# Nanobody substitutions against a Bacillaceae iron-sulfur cluster biosynthesis family protein

Target sequence: MNIYITESAETELLSRRPELTSNLLLIKFDIDGCGCVVSGVSKLIEVKEISEGEELLLCNSKCLKVAVQTQYKWAYDNTIIIEYSTTAKMFQLKSPNEMLNPRMMFVPLV

Starting nanobody, numbered sequentially like the target: QVQLVETGGGSVQAGDSLTLSCAASERISSFGMIGWYRQVPGKEREPVAALAIVSGYANYADSVEGRFTISRDNAKNTMYLRMSSLKPEDTAVYYCAARRPNSGDVGFDYWGQGTQVTVSS

All structures and statements about binding here come from computation, not experiment.

## CDR2 and CDR3 around target D77 and E98

Round 1 combined A52G and R99S. In CDR2, A52 had rested against target D77. In CDR3, R99 had formed a salt bridge with target E98 and a hydrogen bond to the target's A75 backbone. The modelled interaction got weaker, and the variant could not be placed reliably. Serine cannot replace arginine's reach or charge, though either substitution could have been responsible.

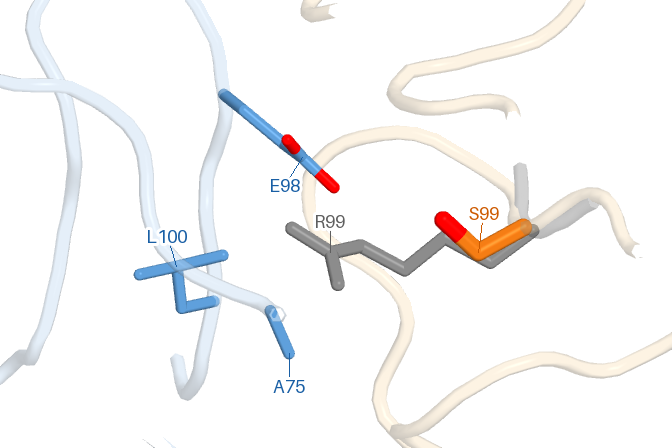
R99S near target A75, E98 and L100, with the variant laid onto the earlier pose (old side chain gray, new one orange, target residues blue). Only one of the repeated predictions is pictured each time, with dashes for its possible hydrogen bonds; the description keeps to bonds found in a majority of the models.

Round 2 tried A52S alone, at the same contact with target D77. This weakened the modelled interaction and left the pose uncertain. Perhaps the spot suited alanine's methyl group, with little room for an added hydroxyl.

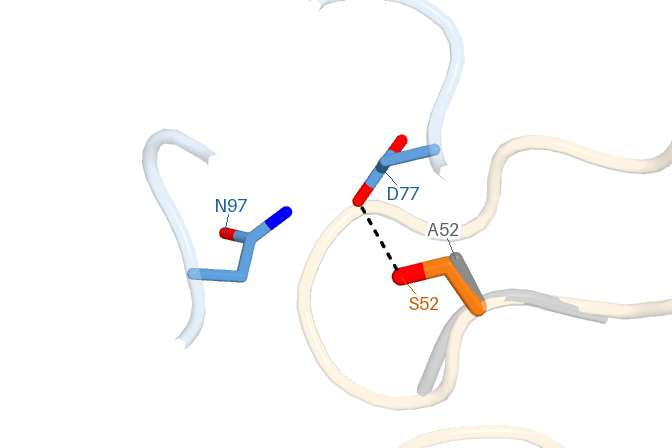
A52S beside target D77 and N97.

In round 3, S55K replaced the CDR2 serine that hydrogen-bonded to target D77. The modelled interaction was weaker, with no dependable pose. Although lysine complements aspartate in charge, the geometry probably called for a short donor.

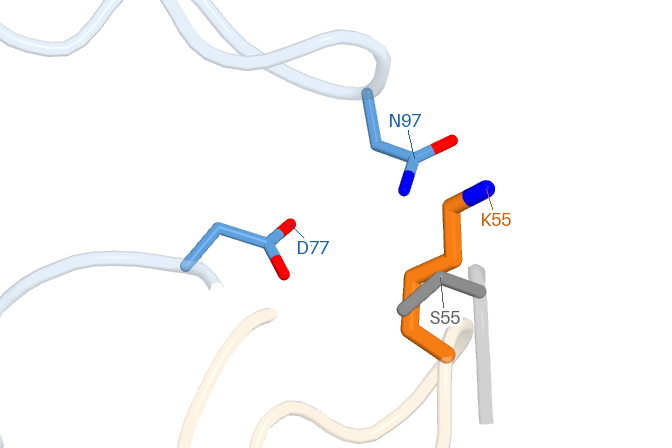
S55K beside target D77 and N97.

## The surface along target N97 to P102

Round 4 paired N102L and G104Y in CDR3. Binder N102 had packed on target M99 and hydrogen-bonded to its backbone, while G104 had only brushed target V41 and residues 99 to 102. The modelled interaction hardly changed. L102 kept little contact, but Y104 packed on target M99 and P102, and binder P101 and Y104 both made backbone hydrogen bonds with M99. Gains and losses may have cancelled, and the starting design stayed in place.

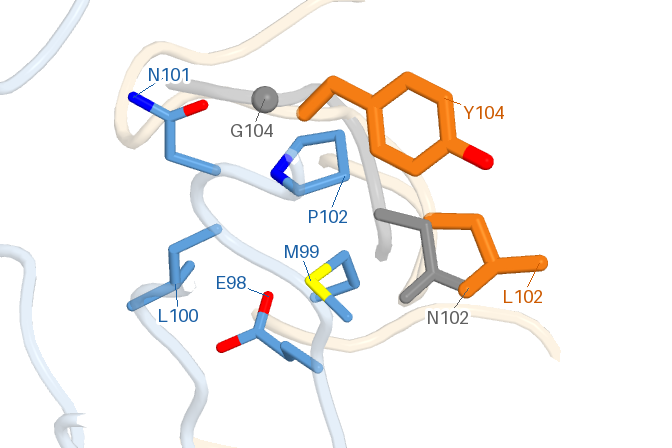
G104Y and N102L along target E98 to P102.

Round 5 tested R100Y, at a CDR3 residue that only skimmed target E98. The modelled interaction held steady. Tyrosine was just as peripheral, which probably explains the result, although binder N102 picked up packing against E98.

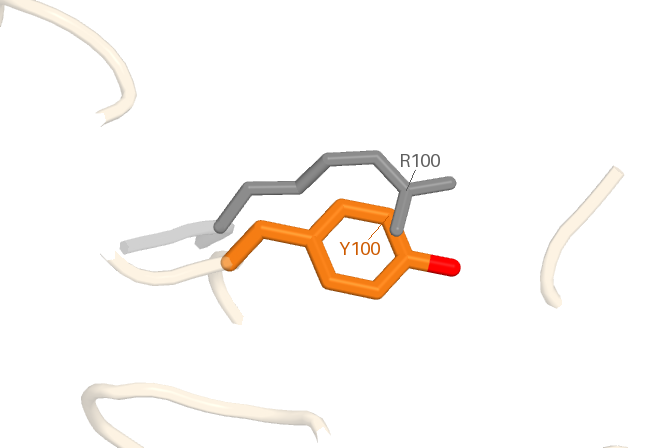
R100Y, with no target residue close enough to be drawn.

V54Y, in round 6, changed the CDR2 valine lying against target N97. The modelled interaction remained about the same. Tyrosine met the same residue, so the larger ring apparently found nothing more to hold.

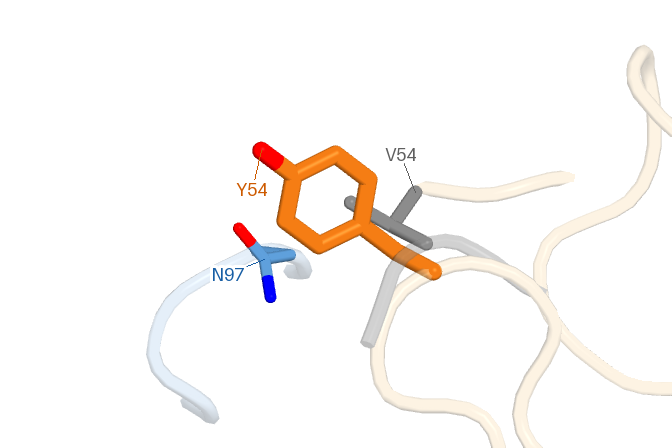
V54Y next to target N97.

## CDR3 near target F29, A75 and L100

Round 7 made R99Y alone, replacing the arginine that linked target E98 and the A75 backbone. The modelled interaction weakened, and no trustworthy pose emerged. This isolated R99 as important, probably because its charged group could serve both an acid and a backbone carbonyl.

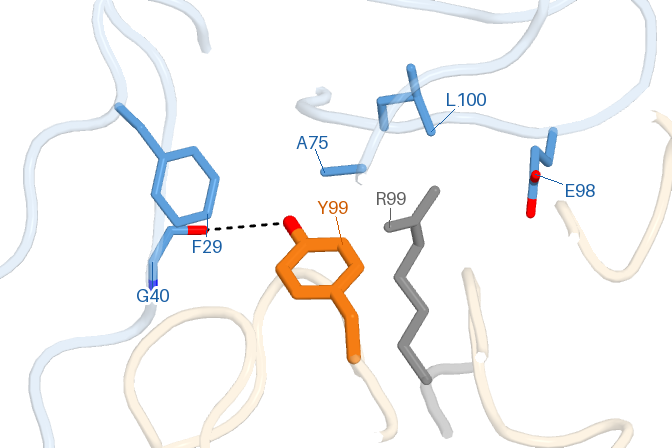
R99Y among target F29, G40, A75, E98 and L100.

Round 8 introduced D105P, where the aspartate had shared a backbone hydrogen bond with target L100. The modelled interaction got stronger, making this the best design so far. P105 only grazed target F29 and Y76. Binder F108 gained packing on target A75, while binder N102 lost its packing on target M99. Proline may have helped by shaping the loop or by removing a charge near a hydrophobic surface.

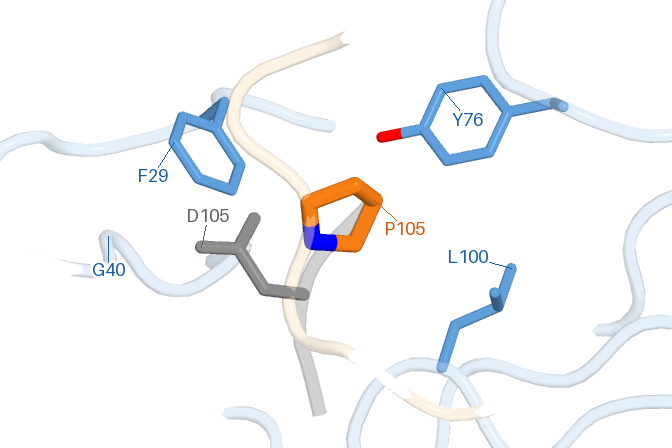
D105P near target F29, G40, Y76 and L100.

Round 9 added Y57E and R99I to the D105P design. Y57 in CDR2 had packed on target N78, and R99 still held target A75 and E98. The modelled interaction became much weaker, and the pose was unresolved. Isoleucine cannot form a salt bridge, and glutamate may have been repelled by target D77, but the two effects were not separated.

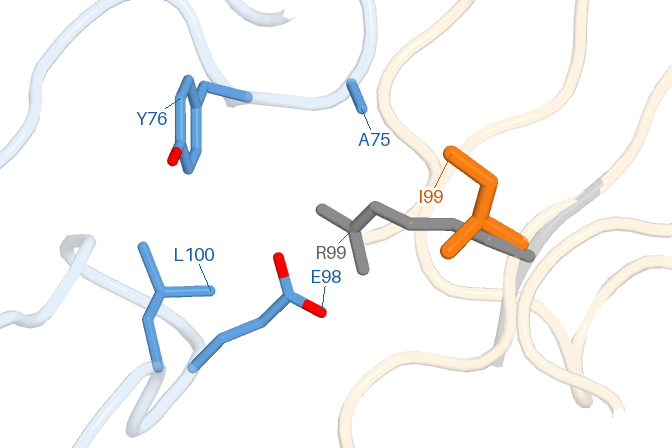
R99I near target A75, Y76, E98 and L100, with the variant laid onto the earlier pose.

In round 10, N59W accompanied G104S. N59 in CDR2 had lain against target W74, and G104 had lightly touched target F29, S39, G40 and L100. The pair weakened the modelled interaction. W59 still met W74, S104 hydrogen-bonded to the target's G40 backbone, and binder P105 gained packing on target F29 and A75. However, binder M33 and A50 lost their packing on target Y76 and W74 respectively, and R99 lost its hydrogen bond to target A75. Those losses plausibly outweighed the gains.

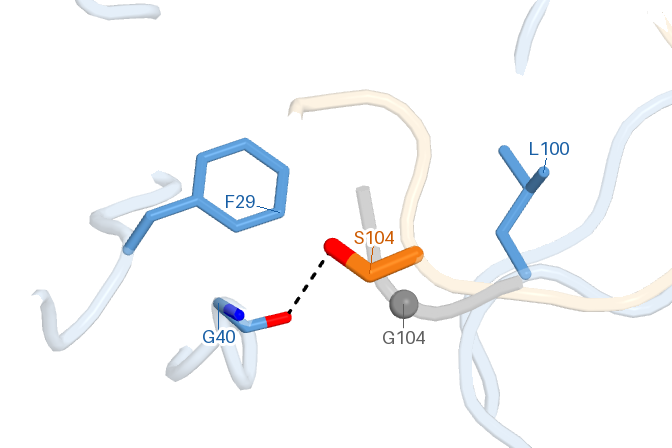
G104S near target F29, G40 and L100.

Round 11 tried V106K, at a CDR3 valine packed on target F29 and I31. The modelled interaction was essentially unchanged. Lysine kept the F29 contact, presumably through its hydrocarbon stem. Binder P105 gained packing on target S42, Y76 and L93, while binder P101 lost it on target E98.

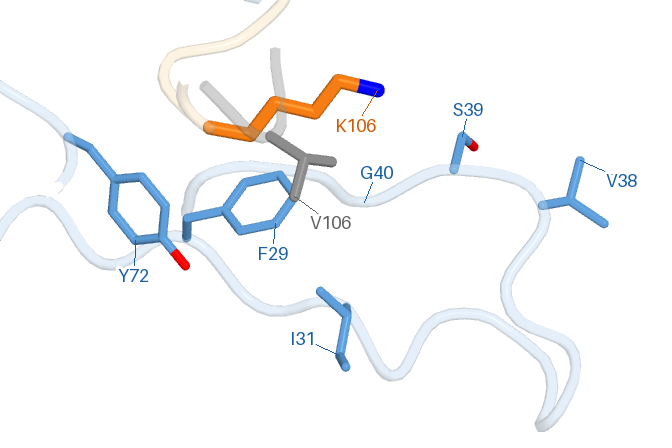
V106K near target F29, I31, G40 and Y72.

## CDR2 at target W74 and N97

Round 12 combined V54K and N59Y, whose original residues had touched target N97 and W74 respectively. The modelled interaction weakened sharply, leaving no credible pose. A large ring at 59 may have crowded W74, which would fit round 10, but the lysine could equally have been the cause.

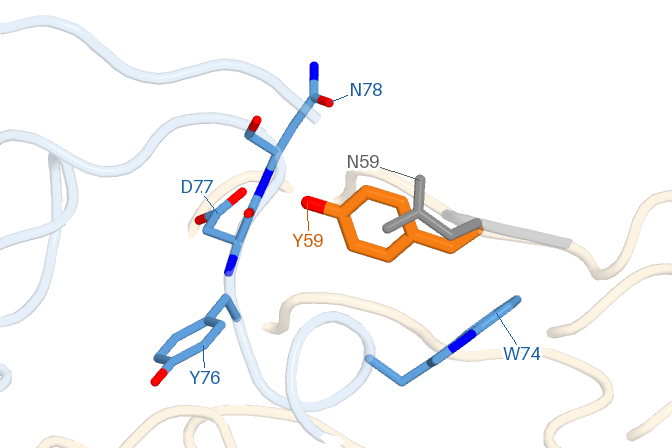
N59Y near target W74, Y76, D77 and N78, with the variant laid onto the earlier pose.

## The CDR3 tip and CDR1

Round 13 made P105W, replacing a proline with only light contact to target F29 and Y76. The modelled interaction got weaker, even though W105 packed on target S39 and G40 and restored the backbone hydrogen bond with target L100. The contacts did not explain this, but proline's hold on the loop shape may have mattered more.

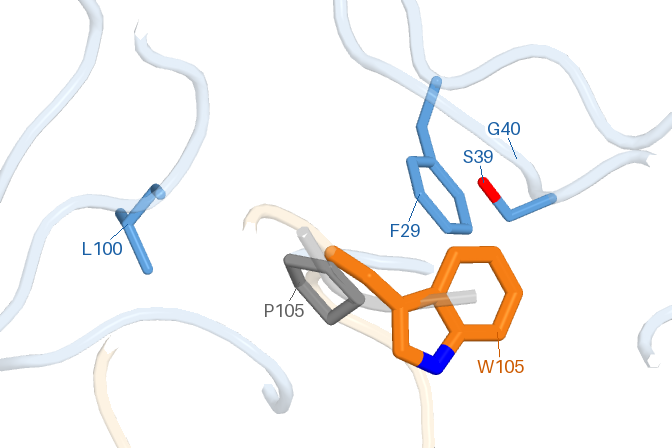
P105W near target F29, S39, G40 and L100, with the old binder laid onto the new pose.

Round 14 tested G104M, at the glycine that skirted target F29, S39, G40 and L100. It strengthened the modelled interaction and was carried forward with D105P. M104 packed on target F29, A75, Y76 and L100, although binder P101 lost its packing on target E98. A flexible, nonpolar side chain probably filled hydrophobic space that glycine had left empty.

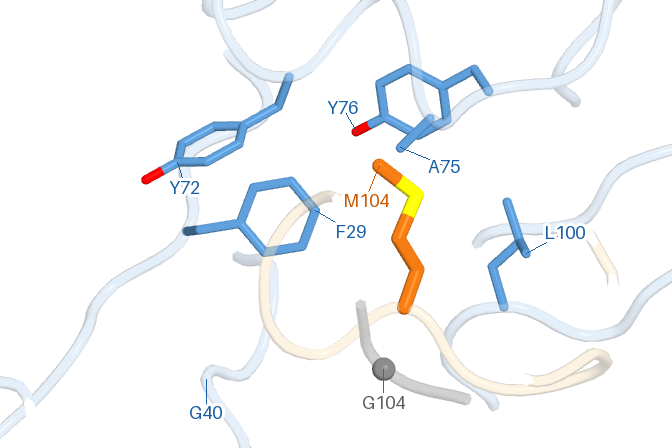
G104M among target F29, A75, Y76 and L100.

Round 15 brought together M33W and R99T. M33 in CDR1 had packed on target A75 and Y76, and R99 had engaged target A75 and E98. The modelled interaction was far weaker, and the binder's placement became unclear. Losing the arginine was a likely contributor, so tryptophan's own effect remained unknown.

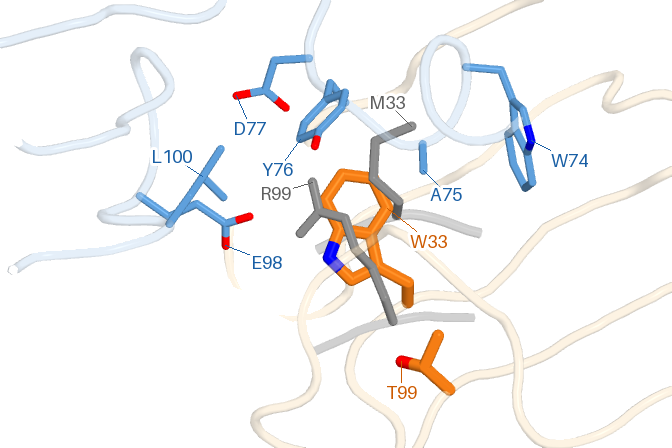
M33W and R99T near target W74 to D77, E98 and L100.

## Both sides of the interface: target W74 to N78 and N97 to E98

In round 16, Y57W replaced the tyrosine lying on target D77 and N78. The modelled interaction stayed level, and the substitution was not kept. Tryptophan covered the same two residues, suggesting that either aromatic ring would serve.

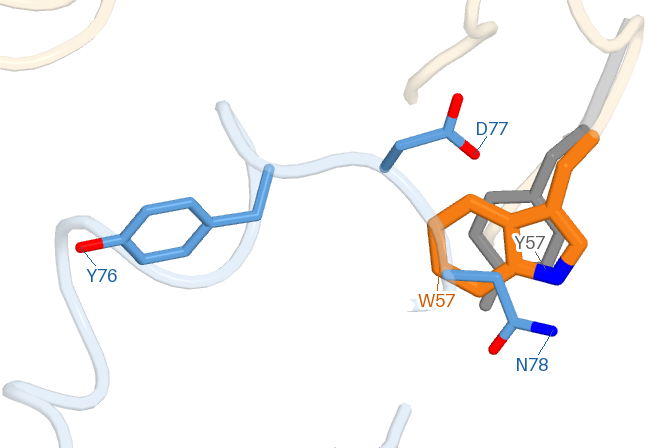
Y57W beside target Y76, D77 and N78.

Round 17 paired S55P with G107W. S55 had hydrogen-bonded to target D77, and G107 in CDR3 had made faint contact with target Y72 and A75. The modelled interaction lost a great deal of strength, and no pose was convincing. Proline removed the hydroxyl, while tryptophan may not have fitted where glycine sat, and either could account for the loss.

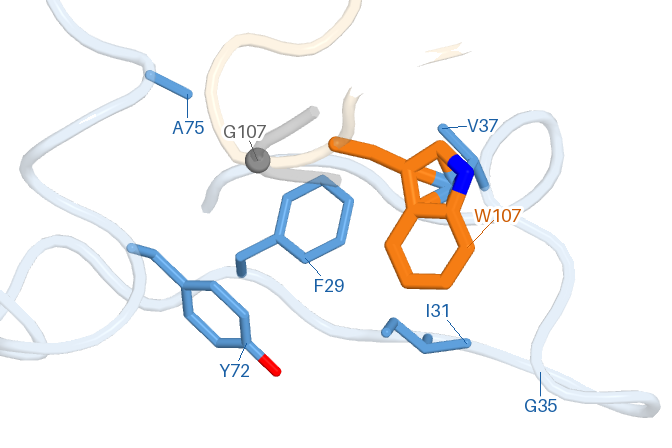
G107W near target F29, I31, Y72 and A75.

Round 18 combined N59P and P101R. Binder N59 had packed on target W74, and binder P101 had hardly reached target E98. The modelled interaction grew stronger, and both substitutions joined the best design so far. P59 kept the W74 contact, while R101 packed on E98 and hydrogen-bonded to the target's N97 backbone. A long cationic side chain should suit that acidic spot, but neither substitution was tested alone.

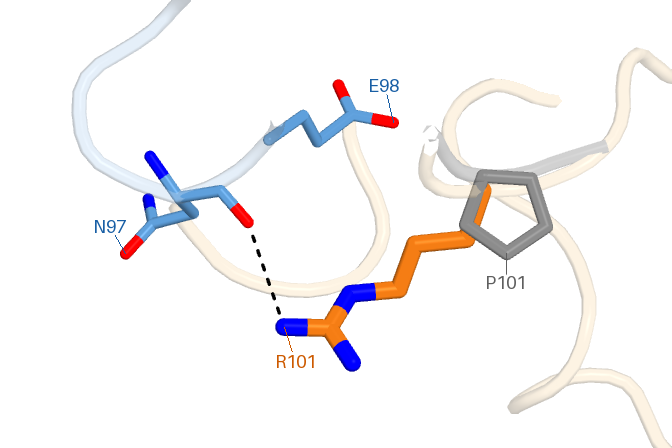
P101R beside target N97 and E98.

Round 19 tried S55I with R100I, replacing the hydrogen-bond partner of target D77 and an arginine at the fringe of target E98. The result was a much weaker modelled interaction without a reliable pose. Since position 100 had tolerated tyrosine, the missing serine hydroxyl was the likelier cause, though this round could not establish that.

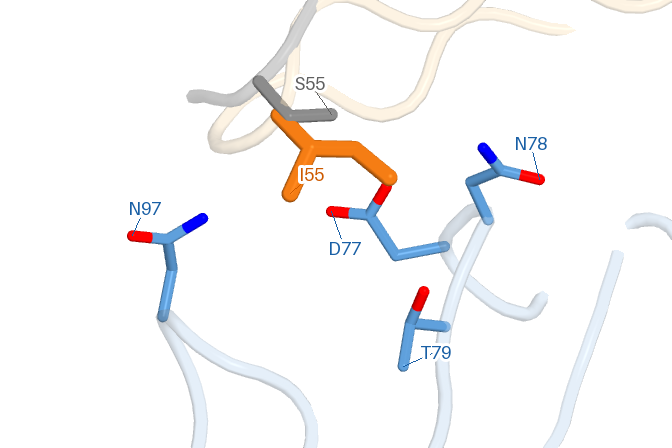
S55I near target D77, N78, T79 and N97, with the variant laid onto the earlier pose.

## What this target wants from a binder

The best design overall came from round 18 and carried N59P, P101R, G104M and D105P. Its modelled interaction was far stronger than the starting design's, and its interface was predicted with confidence.

Final sequence: QVQLVETGGGSVQAGDSLTLSCAASERISSFGMIGWYRQVPGKEREPVAALAIVSGYAPYADSVEGRFTISRDNAKNTMYLRMSSLKPEDTAVYYCAARRRNSMPVGFDYWGQGTQVTVSS

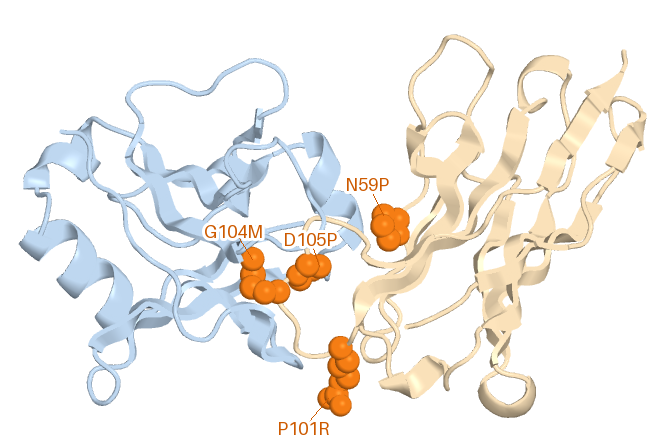
The whole final complex, with the target pale blue, the binder pale orange and the side chains that differ from the start as orange spheres.

The predictions favored keeping two polar anchors: binder R99 against target E98 and the A75 backbone, and the short hydroxyl of binder S55 against target D77. Every variant that replaced either had a weaker modelled interaction, although only R99Y and S55K did so in isolation. Binder R101 and N102 added hydrogen bonds along target N97 to M99.

They also favored nonpolar packing around those anchors. In the final model, binder M104 lay on target F29, V41, L100 and N101, and binder V106 on target F29, G40 and Y72. Binder P47, P59 and F108 covered target W74, while binder M33 met target A75 and Y76. Proline was preferred at binder position 105 despite little direct contact, as was alanine at 52, and either aromatic ring tried worked at 57.

Tyrosine at binder position 54 or 100 and lysine at 106 brought no predicted gain. The predictions argued against serine at 52 and tryptophan at 105 and, less certainly because they appeared only in pairs, against glutamate at 57 and large rings at 33, 59 or 107.